Student: The target is a DUF1579 domain-containing protein from Mesorhizobium: MLVRLYLGAVLVALSLAQPAHAAEPRFFVSMAGKWSGKGSFRINTKASPVSVSCSFTAKSGDAFLTLDGNCRGLILISRSIGVRLKTDGQRYSGTYIGSRTGPAALSGRRKGQALNLAIRWAKLVNGDRDAEMRVEKIGTNAMRIVTIDKDLPSGKSVVTAQIDLKRN

The starting nanobody is: QWQLVESGGGLVQAGGSLRLSCTASGFTVSSYINAWYRQTAGNEREWVAYIFASGSTKYAKSVKGRFTISRDNAKNTVYLQMNSLKPEDTAVYYCATVDDSPPFGFGLHWGQGTPVTVSS

This is the structural model for those sequences.
């Protein structure tokens, strides 16, 4: 009597029962609204940071986020910034808009309350086309946007932008 | 490499005129916002004027109507025409350019400065 054959079939069946994916539960939805705060920018990996004040409007649904904002740090001078993100529940992709470098591709994954995104610049920025962006939710009423680039001669990671936002 | 070199400073009597020049290399002045700042002893640099990439201009209240910022794109040069000069205009004048080339960053690139003395 081949009792061992039935045990093998049961083990294979259990491995196939995992659901493949679910929609991202409300990660983007809670980000909708108006945001303002302060940040700092570096014009390259060697430069001292410059302080800025920023405002953003976020529009979102279950599978998308649109951030549009302005940052200012010099008398009468501001920069427009746009971020467009979408998700299938596991992966995040989109575009950064408003740079002189042209539109940049964003791609990555969520870990907890943060999106860890690779940036692919349209042209060279700080010696290559690669950087990182992190978008972190901090409770229900705050978020932080950080960009990180590599100083190629030293190999060190440098925070090139940090924006700390509070919900208005 | 972005460089800015000012010239045209000197000694002038009150009521007189000077034209400052700022020649750029490593970038095209018409693609960026260019500025003049000035600094008196013991003080921070004070904004004087902008010329925007569009050609639009803005001035500090203390110089409006007396100073004119302009550029010559063929020479890659920015000018500050200073008329009706007052002793209070005595300062080191700095050319500056807003570098907004990075995705999130902006800052100022500075020239070396050119001194202006307005005697009474």
């Amino acid at each position: 009597m081949l009792v061992r054959l039935y045990l093998g079939a049961v083990l294979v069946a259990l491995s196939l029962a995992q659901p493949a994916h679910a929609a991202e539960p409300r990660f983007f939805v809670s980000m909708a609204g108006k945001w303002s705060g302060k940040g700092s920018f570096r014009i390259n990996t060697k430069a001292s940071p410059v302080s800025v004040s920023c405002s953003f409007t976020a529009k979102s649904g279950d599978a998308f986020l649109t951030l549009d904002g302005n940052c200012r740090g010099l008398i009468l001078i501001s920069r427009s910034i746009g971020v467009r993100l979408k998700t299938d529940g596991q992966r995040y992709s989109g575009t950064y808009i408003g740079s002189r470098t042209g539109p940049a591709a964003l791609s990555g994954r969520r870990k907890g309350q943060a999106l860890n995104l690779a940036i692919r610049w349209a042209k060279l920025v700080n010696g290559d086309r690669d950087a990182e962006m992190r978008v972190e939710k901090i409770g229900t009423n705050a978020m932080r946007i950080v960009t990180i680039d590599k100083d190629l001669p030293s190999g060190k990671s440098v925070v090139t932008a940090q924006i700390d936002l509070k919900r208005n | 490499q972005w460089q800015l070199v000012e010239s045209g400073g000197g000694l002038v009597q009150a009521g007189g005129s000077l034209r400052l020049s700022c020649t750029a290399s490593g970038f095209t002045v018409s693609s960026y916002i260019n500025a003049w700042y000035r600094q008196t002893a013991g003080n921070e640099r004070e904004w004087v004027a902008y010329i925007f990439a569009s050609g639009s201009t803005k001035y500090a209240k203390s110089v409006k109507g007396r100073f004119t910022i302009s550029r010559d794109n063929a020479k890659n040069t920015v000018y500050l025409q200073m008329n009706s000069l007052k002793p209070e205009d005595t300062a080191v004048y700095y050319c500056a350019t807003v570098d907004d080339s990075p995705p999130f960053g902006f800052g100022l690139h500075w020239g070396q400065g050119t001194p202006v003395t307005v005697s009474s």

Tutor: Every structure and effect on binding here is a computed estimate, presumably reasonable, but not a measurement.

Student: Numbering sequentially along each chain, is the binder's F106V variant worth pursuing?

Tutor: No, it is predicted to bind far worse. Phe106, in CDR3, lies against the target's Val52, Arg72, Gly73, Leu74 and Arg79. Valine is probably too short to cover that patch, and the candidate has no reliable placement. The starting design remains our template.

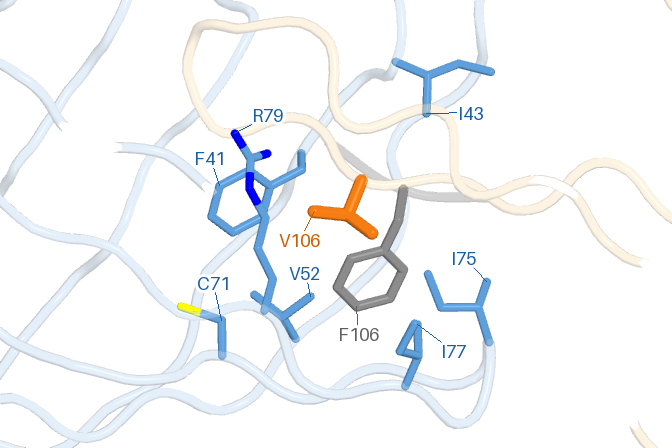
F106V, with the old side chain gray, the new one orange, and target residues including Phe41, Val52 and Arg79 blue. Throughout, dashed lines are the polar contacts of just the one model drawn; some don't hold up in repeat predictions, and the text doesn't count them.

Student: Does F104I leave binding intact?

Tutor: Yes, and predicted binding improves. In CDR3, Phe104 reaches the target's Phe41, Ile81, Tyr96, Met133, Thr147 and Ala161. Isoleucine keeps Phe41 and Ile81 and adds Arg79, which also gains a hydrogen bond from the backbone of binder Asp99. A smaller hydrophobe may let the loop settle differently. This becomes the template.

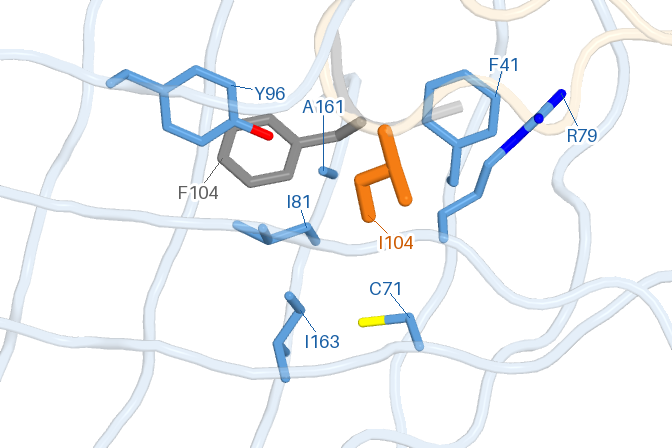
F104I among target Phe41, Arg79, Ile81 and Tyr96.

Student: Does Y50N strengthen binding to the target?

Tutor: No, modelled binding gets much weaker. Tyr50, in CDR2, hydrogen-bonds to the backbone of target Leu74 and rests against Leu76 and Ile77. Asparagine probably lacks both the reach and the nonpolar surface, and no convincing complex emerges.

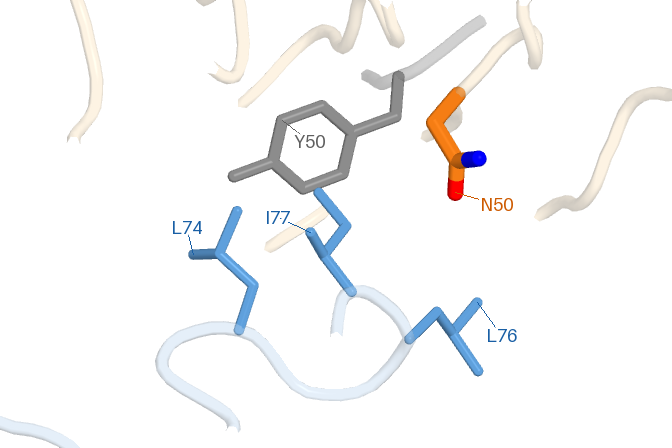
Y50N beside target Leu74, Leu76 and Ile77.

Student: Is S101T likely to strengthen binding?

Tutor: Yes, a gain is predicted. Ser101 in CDR3 only grazes the target's Thr101, whereas the new threonine meets target Ile43. Its extra methyl group plausibly suits that hydrophobic side chain, though neighbouring contacts shift too. The template now carries F104I+S101T.

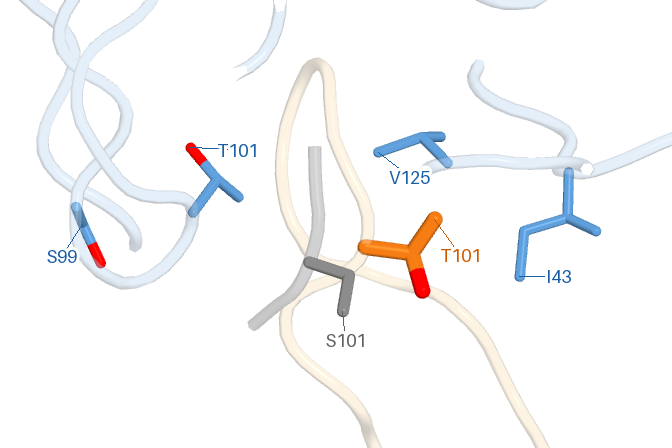
S101T near target Ile43, Thr101 and Val125.

Student: I'm thinking about V98Y+D100S. Worth it?

Tutor: Probably not; binding is predicted to fall. In the template's CDR3, Val98 touches target Leu74 and Ile77, while Asp100 lies against Arg100 and forms a salt bridge with Lys123. The candidate docks differently, with Tyr98 on target Ile97 and Ser100 making little contact. Added bulk, lost charge or both could be responsible.

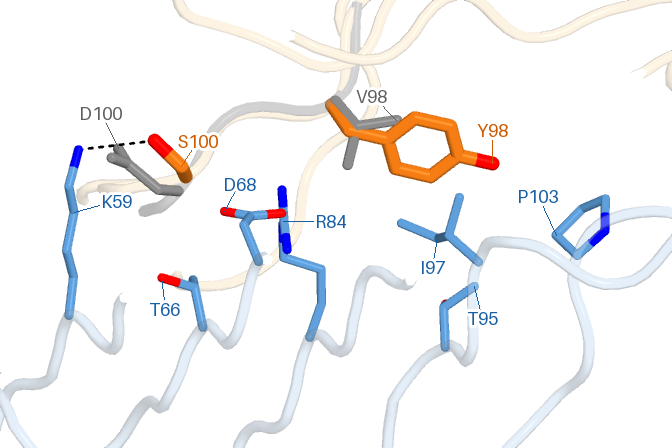
V98Y+D100S, with the old binder overlaid on the new pose, near target Lys59, Arg84 and Ile97.

Student: What happens when the binder carries K58F+G107A?

Tutor: Predicted binding deteriorates sharply, with no dependable pose. Framework Lys58 leans on target Leu76, and Gly107 in CDR3 skims target Phe41 and Ile43. The ring may fit poorly, or the loop may need glycine's flexibility, but the pair doesn't separate these possibilities.

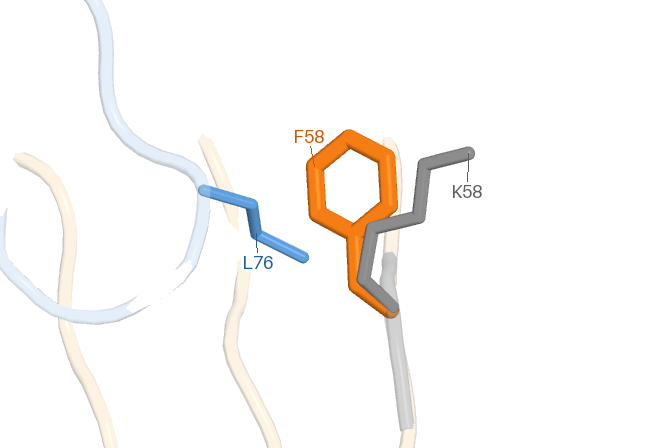
K58F, overlaid on the template's pose, beside target Leu76.

Student: Is the T101S+P103A variant worth pursuing?

Tutor: No, it is expected to bind worse. Binder residue 101 loses its contact with target Ile43. Ala103 keeps proline's backbone hydrogen bond to target Tyr96 but trades Phe41 and Thr147 for Trp121 and Val125. Undoing the helpful S101T probably contributes, so the effect of replacing proline is unclear.

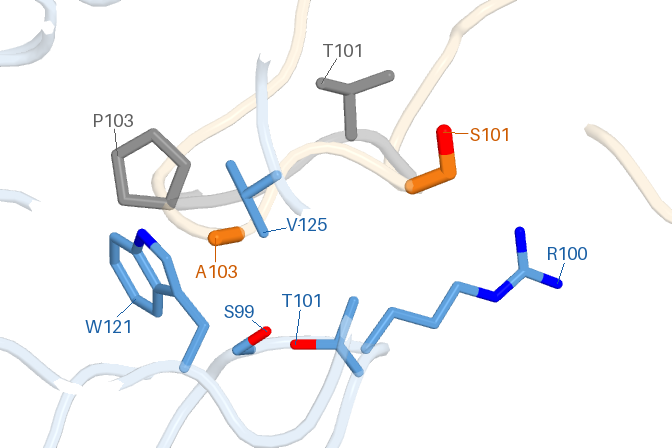
T101S+P103A, with the old binder overlaid on the new pose, near target Arg100, Trp121 and Val125.

Student: Does F106D leave binding intact?

Tutor: No, it severely impairs predicted binding. The template's Phe106 sits in a largely hydrophobic patch including target Phe41, Val50, Val52, Leu74 and Ile77. Burying a charge there is probably costly, even with target Arg79 nearby, and the candidate cannot be placed with confidence.

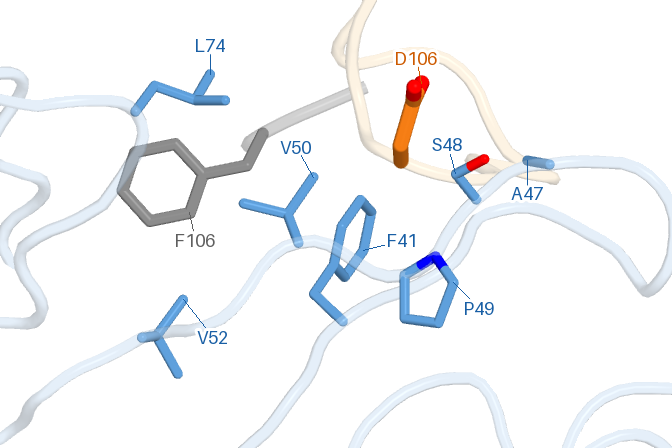
F106D, overlaid on the template's pose, near target Phe41, Val50, Val52 and Leu74.

Student: Does F106N strengthen binding?

Tutor: No, computed binding is again far weaker, without a credible pose. Asparagine is neutral, so charge alone cannot explain the losses here. Together with valine, it suggests that this patch needs a hydrophobic side chain of sufficient size.

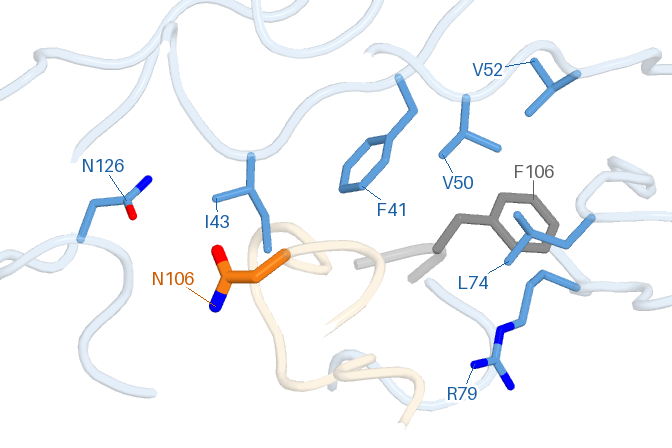
F106N, overlaid on the template's pose, near target Phe41, Val52, Leu74 and Arg79.

Student: Is D100E likely to strengthen binding?

Tutor: No, it is predicted to weaken it. Glutamate gives up Asp100's salt bridge to target Lys123 and pairs with Arg79 and Arg100 instead. Those contacts look reasonable and don't explain the loss.

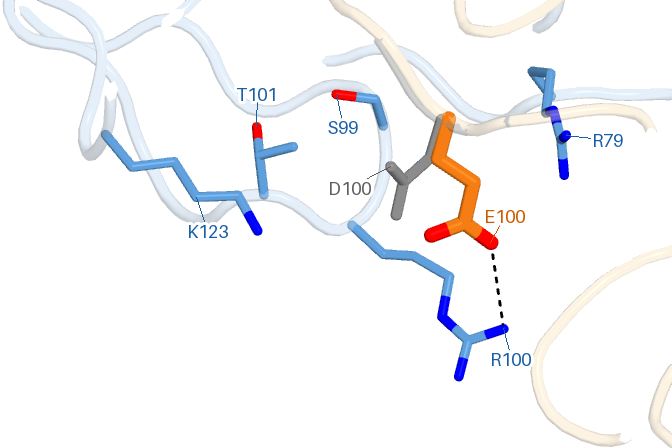
D100E among target Arg79, Arg100 and Lys123.

Student: How about V98T? Worth it?

Tutor: Probably not; a large drop is predicted, and no clear binding mode remains. Threonine is shaped like valine but swaps a methyl for a hydroxyl. Against target Leu74 and Ile77, that hydroxyl would presumably shed water without finding a partner.

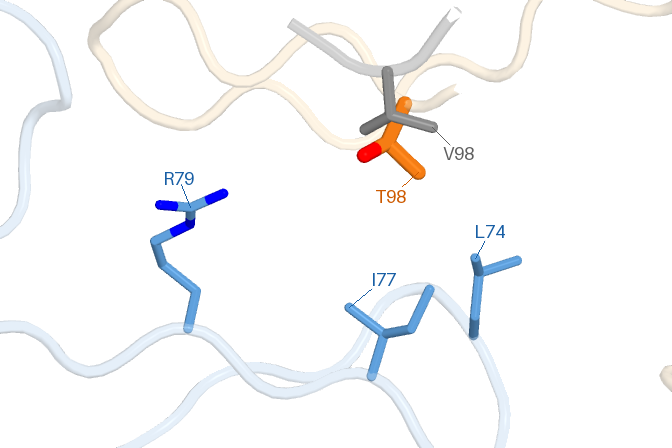
V98T beside target Leu74, Ile77 and Arg79.

Student: What happens when the binder carries I104F+F106L?

Tutor: Predicted binding improves. Ile104 touches target Phe41, Ile81 and Ala161; the restored phenylalanine keeps Phe41 and reaches Val52, Cys71 and Ile163, a different seat from its starting one. Leu106 retains target Phe41, Leu74, Ile77 and Arg79, while giving up contacts that include Val52 and Cys71. Leucine may therefore make room for the ring at 104, though the gain belongs to the pair. This becomes the template.

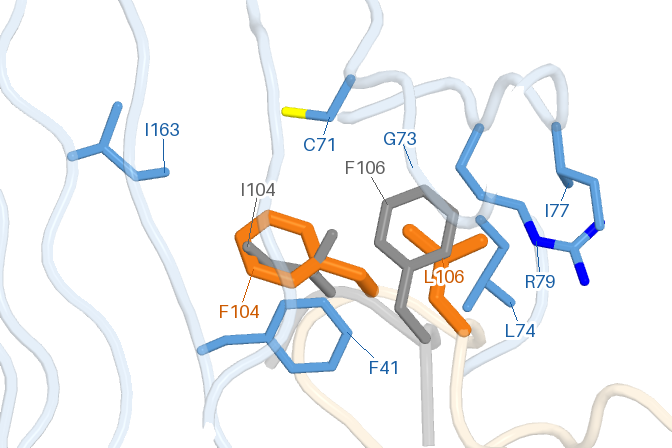
I104F+F106L among target Phe41, Cys71, Leu74, Ile77 and Ile163.

Student: Is the Y50L variant worth pursuing?

Tutor: No, it is modelled as binding far worse, with its position unresolved. Leucine is hydrophobic enough for target Leu76 and Ile77, but has neither tyrosine's ring nor its hydroxyl for the Leu74 backbone. Given the asparagine result, this site seems to need reach, nonpolar surface and perhaps the hydrogen bond together.

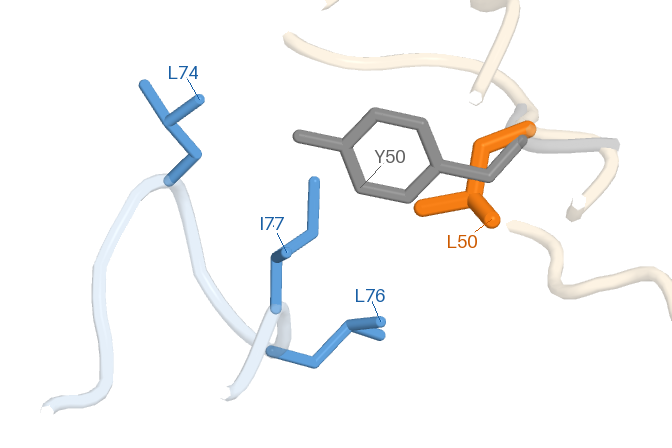
Y50L, overlaid on the template's pose, beside target Leu74, Leu76 and Ile77.

Student: Does V98S+F104Y leave binding intact?

Tutor: No, predicted binding suffers badly, leaving no trustworthy complex. Serine would reduce the nonpolar cover on target Leu74 and Ile77, while tyrosine would bring a hydroxyl toward Phe41, Val52, Cys71 and Ile163. Both add polarity at hydrophobic sites, so either could be responsible.

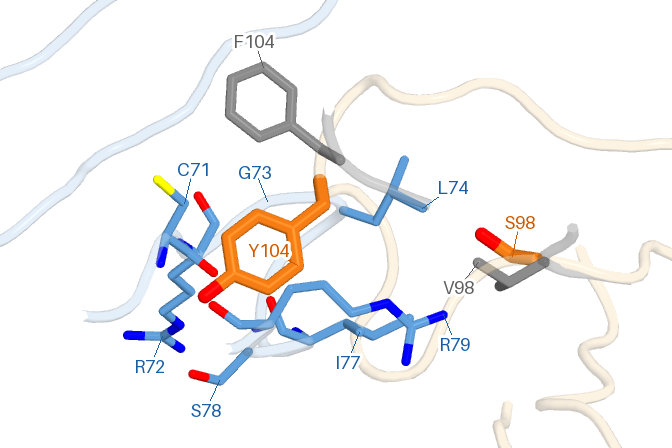
V98S+F104Y, overlaid on the template's pose, near target Cys71, Leu74 and Ile77.

Student: Does V98R+L106M strengthen binding?

Tutor: No, it is expected to get much weaker, and the docking is uncertain. Arginine puts a long, charged chain where valine meets target Leu74 and Ile77, with Arg79 close by. Methionine stays hydrophobic but is more flexible than leucine. Their effects can't be separated.

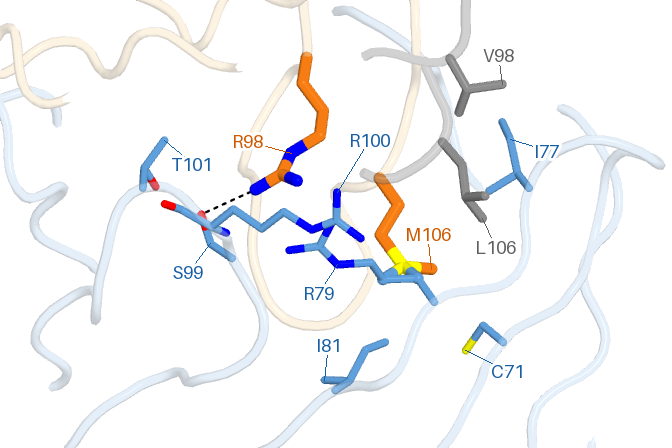
V98R+L106M near target Ile77, Arg79 and Arg100.

Student: Which design comes out best overall?

Tutor: The template that follows I104F+F106L. With residue 104 back to phenylalanine, it differs from the start only by S101T+F106L, yet it is predicted to bind far better, with a confidently modelled interface.

Its sequence is: QWQLVESGGGLVQAGGSLRLSCTASGFTVSSYINAWYRQTAGNEREWVAYIFASGSTKYAKSVKGRFTISRDNAKNTVYLQMNSLKPEDTAVYYCATVDDTPPFGLGLHWGQGTPVTVSS

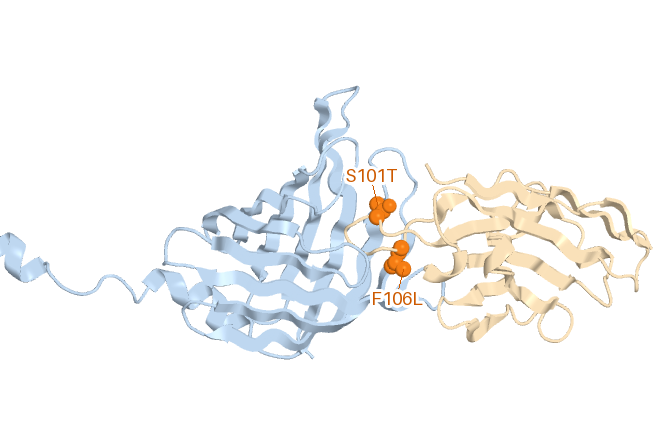
The final complex, with the target pale blue, the binder pale orange and the S101T+F106L side chains as orange spheres.

Student: So what does this target want from a binder?

Tutor: The predictions favor a closely fitted hydrophobic CDR3. Phe104 and Leu106 share the surface around target Phe41 and are best chosen together, while Val98 covers target Leu74 and Ile77, and Thr101 meets target Ile43. The binder's Pro102 and Pro103 lie against target Trp121, and the backbones of Pro103 and Gly105 hydrogen-bond to target Tyr96 and Arg79, respectively.

They also favor tyrosine at binder position 50, bonding to the target's Leu74 backbone and joining binder Trp47, Phe52 and Lys58 around target Leu76. At binder position 100, aspartate is preferred to glutamate beside target Arg100 and Lys123.

They argue against small or polar residues at 106, against even a modest gain in polarity at 98, and against shortening Tyr50 to asparagine or leucine.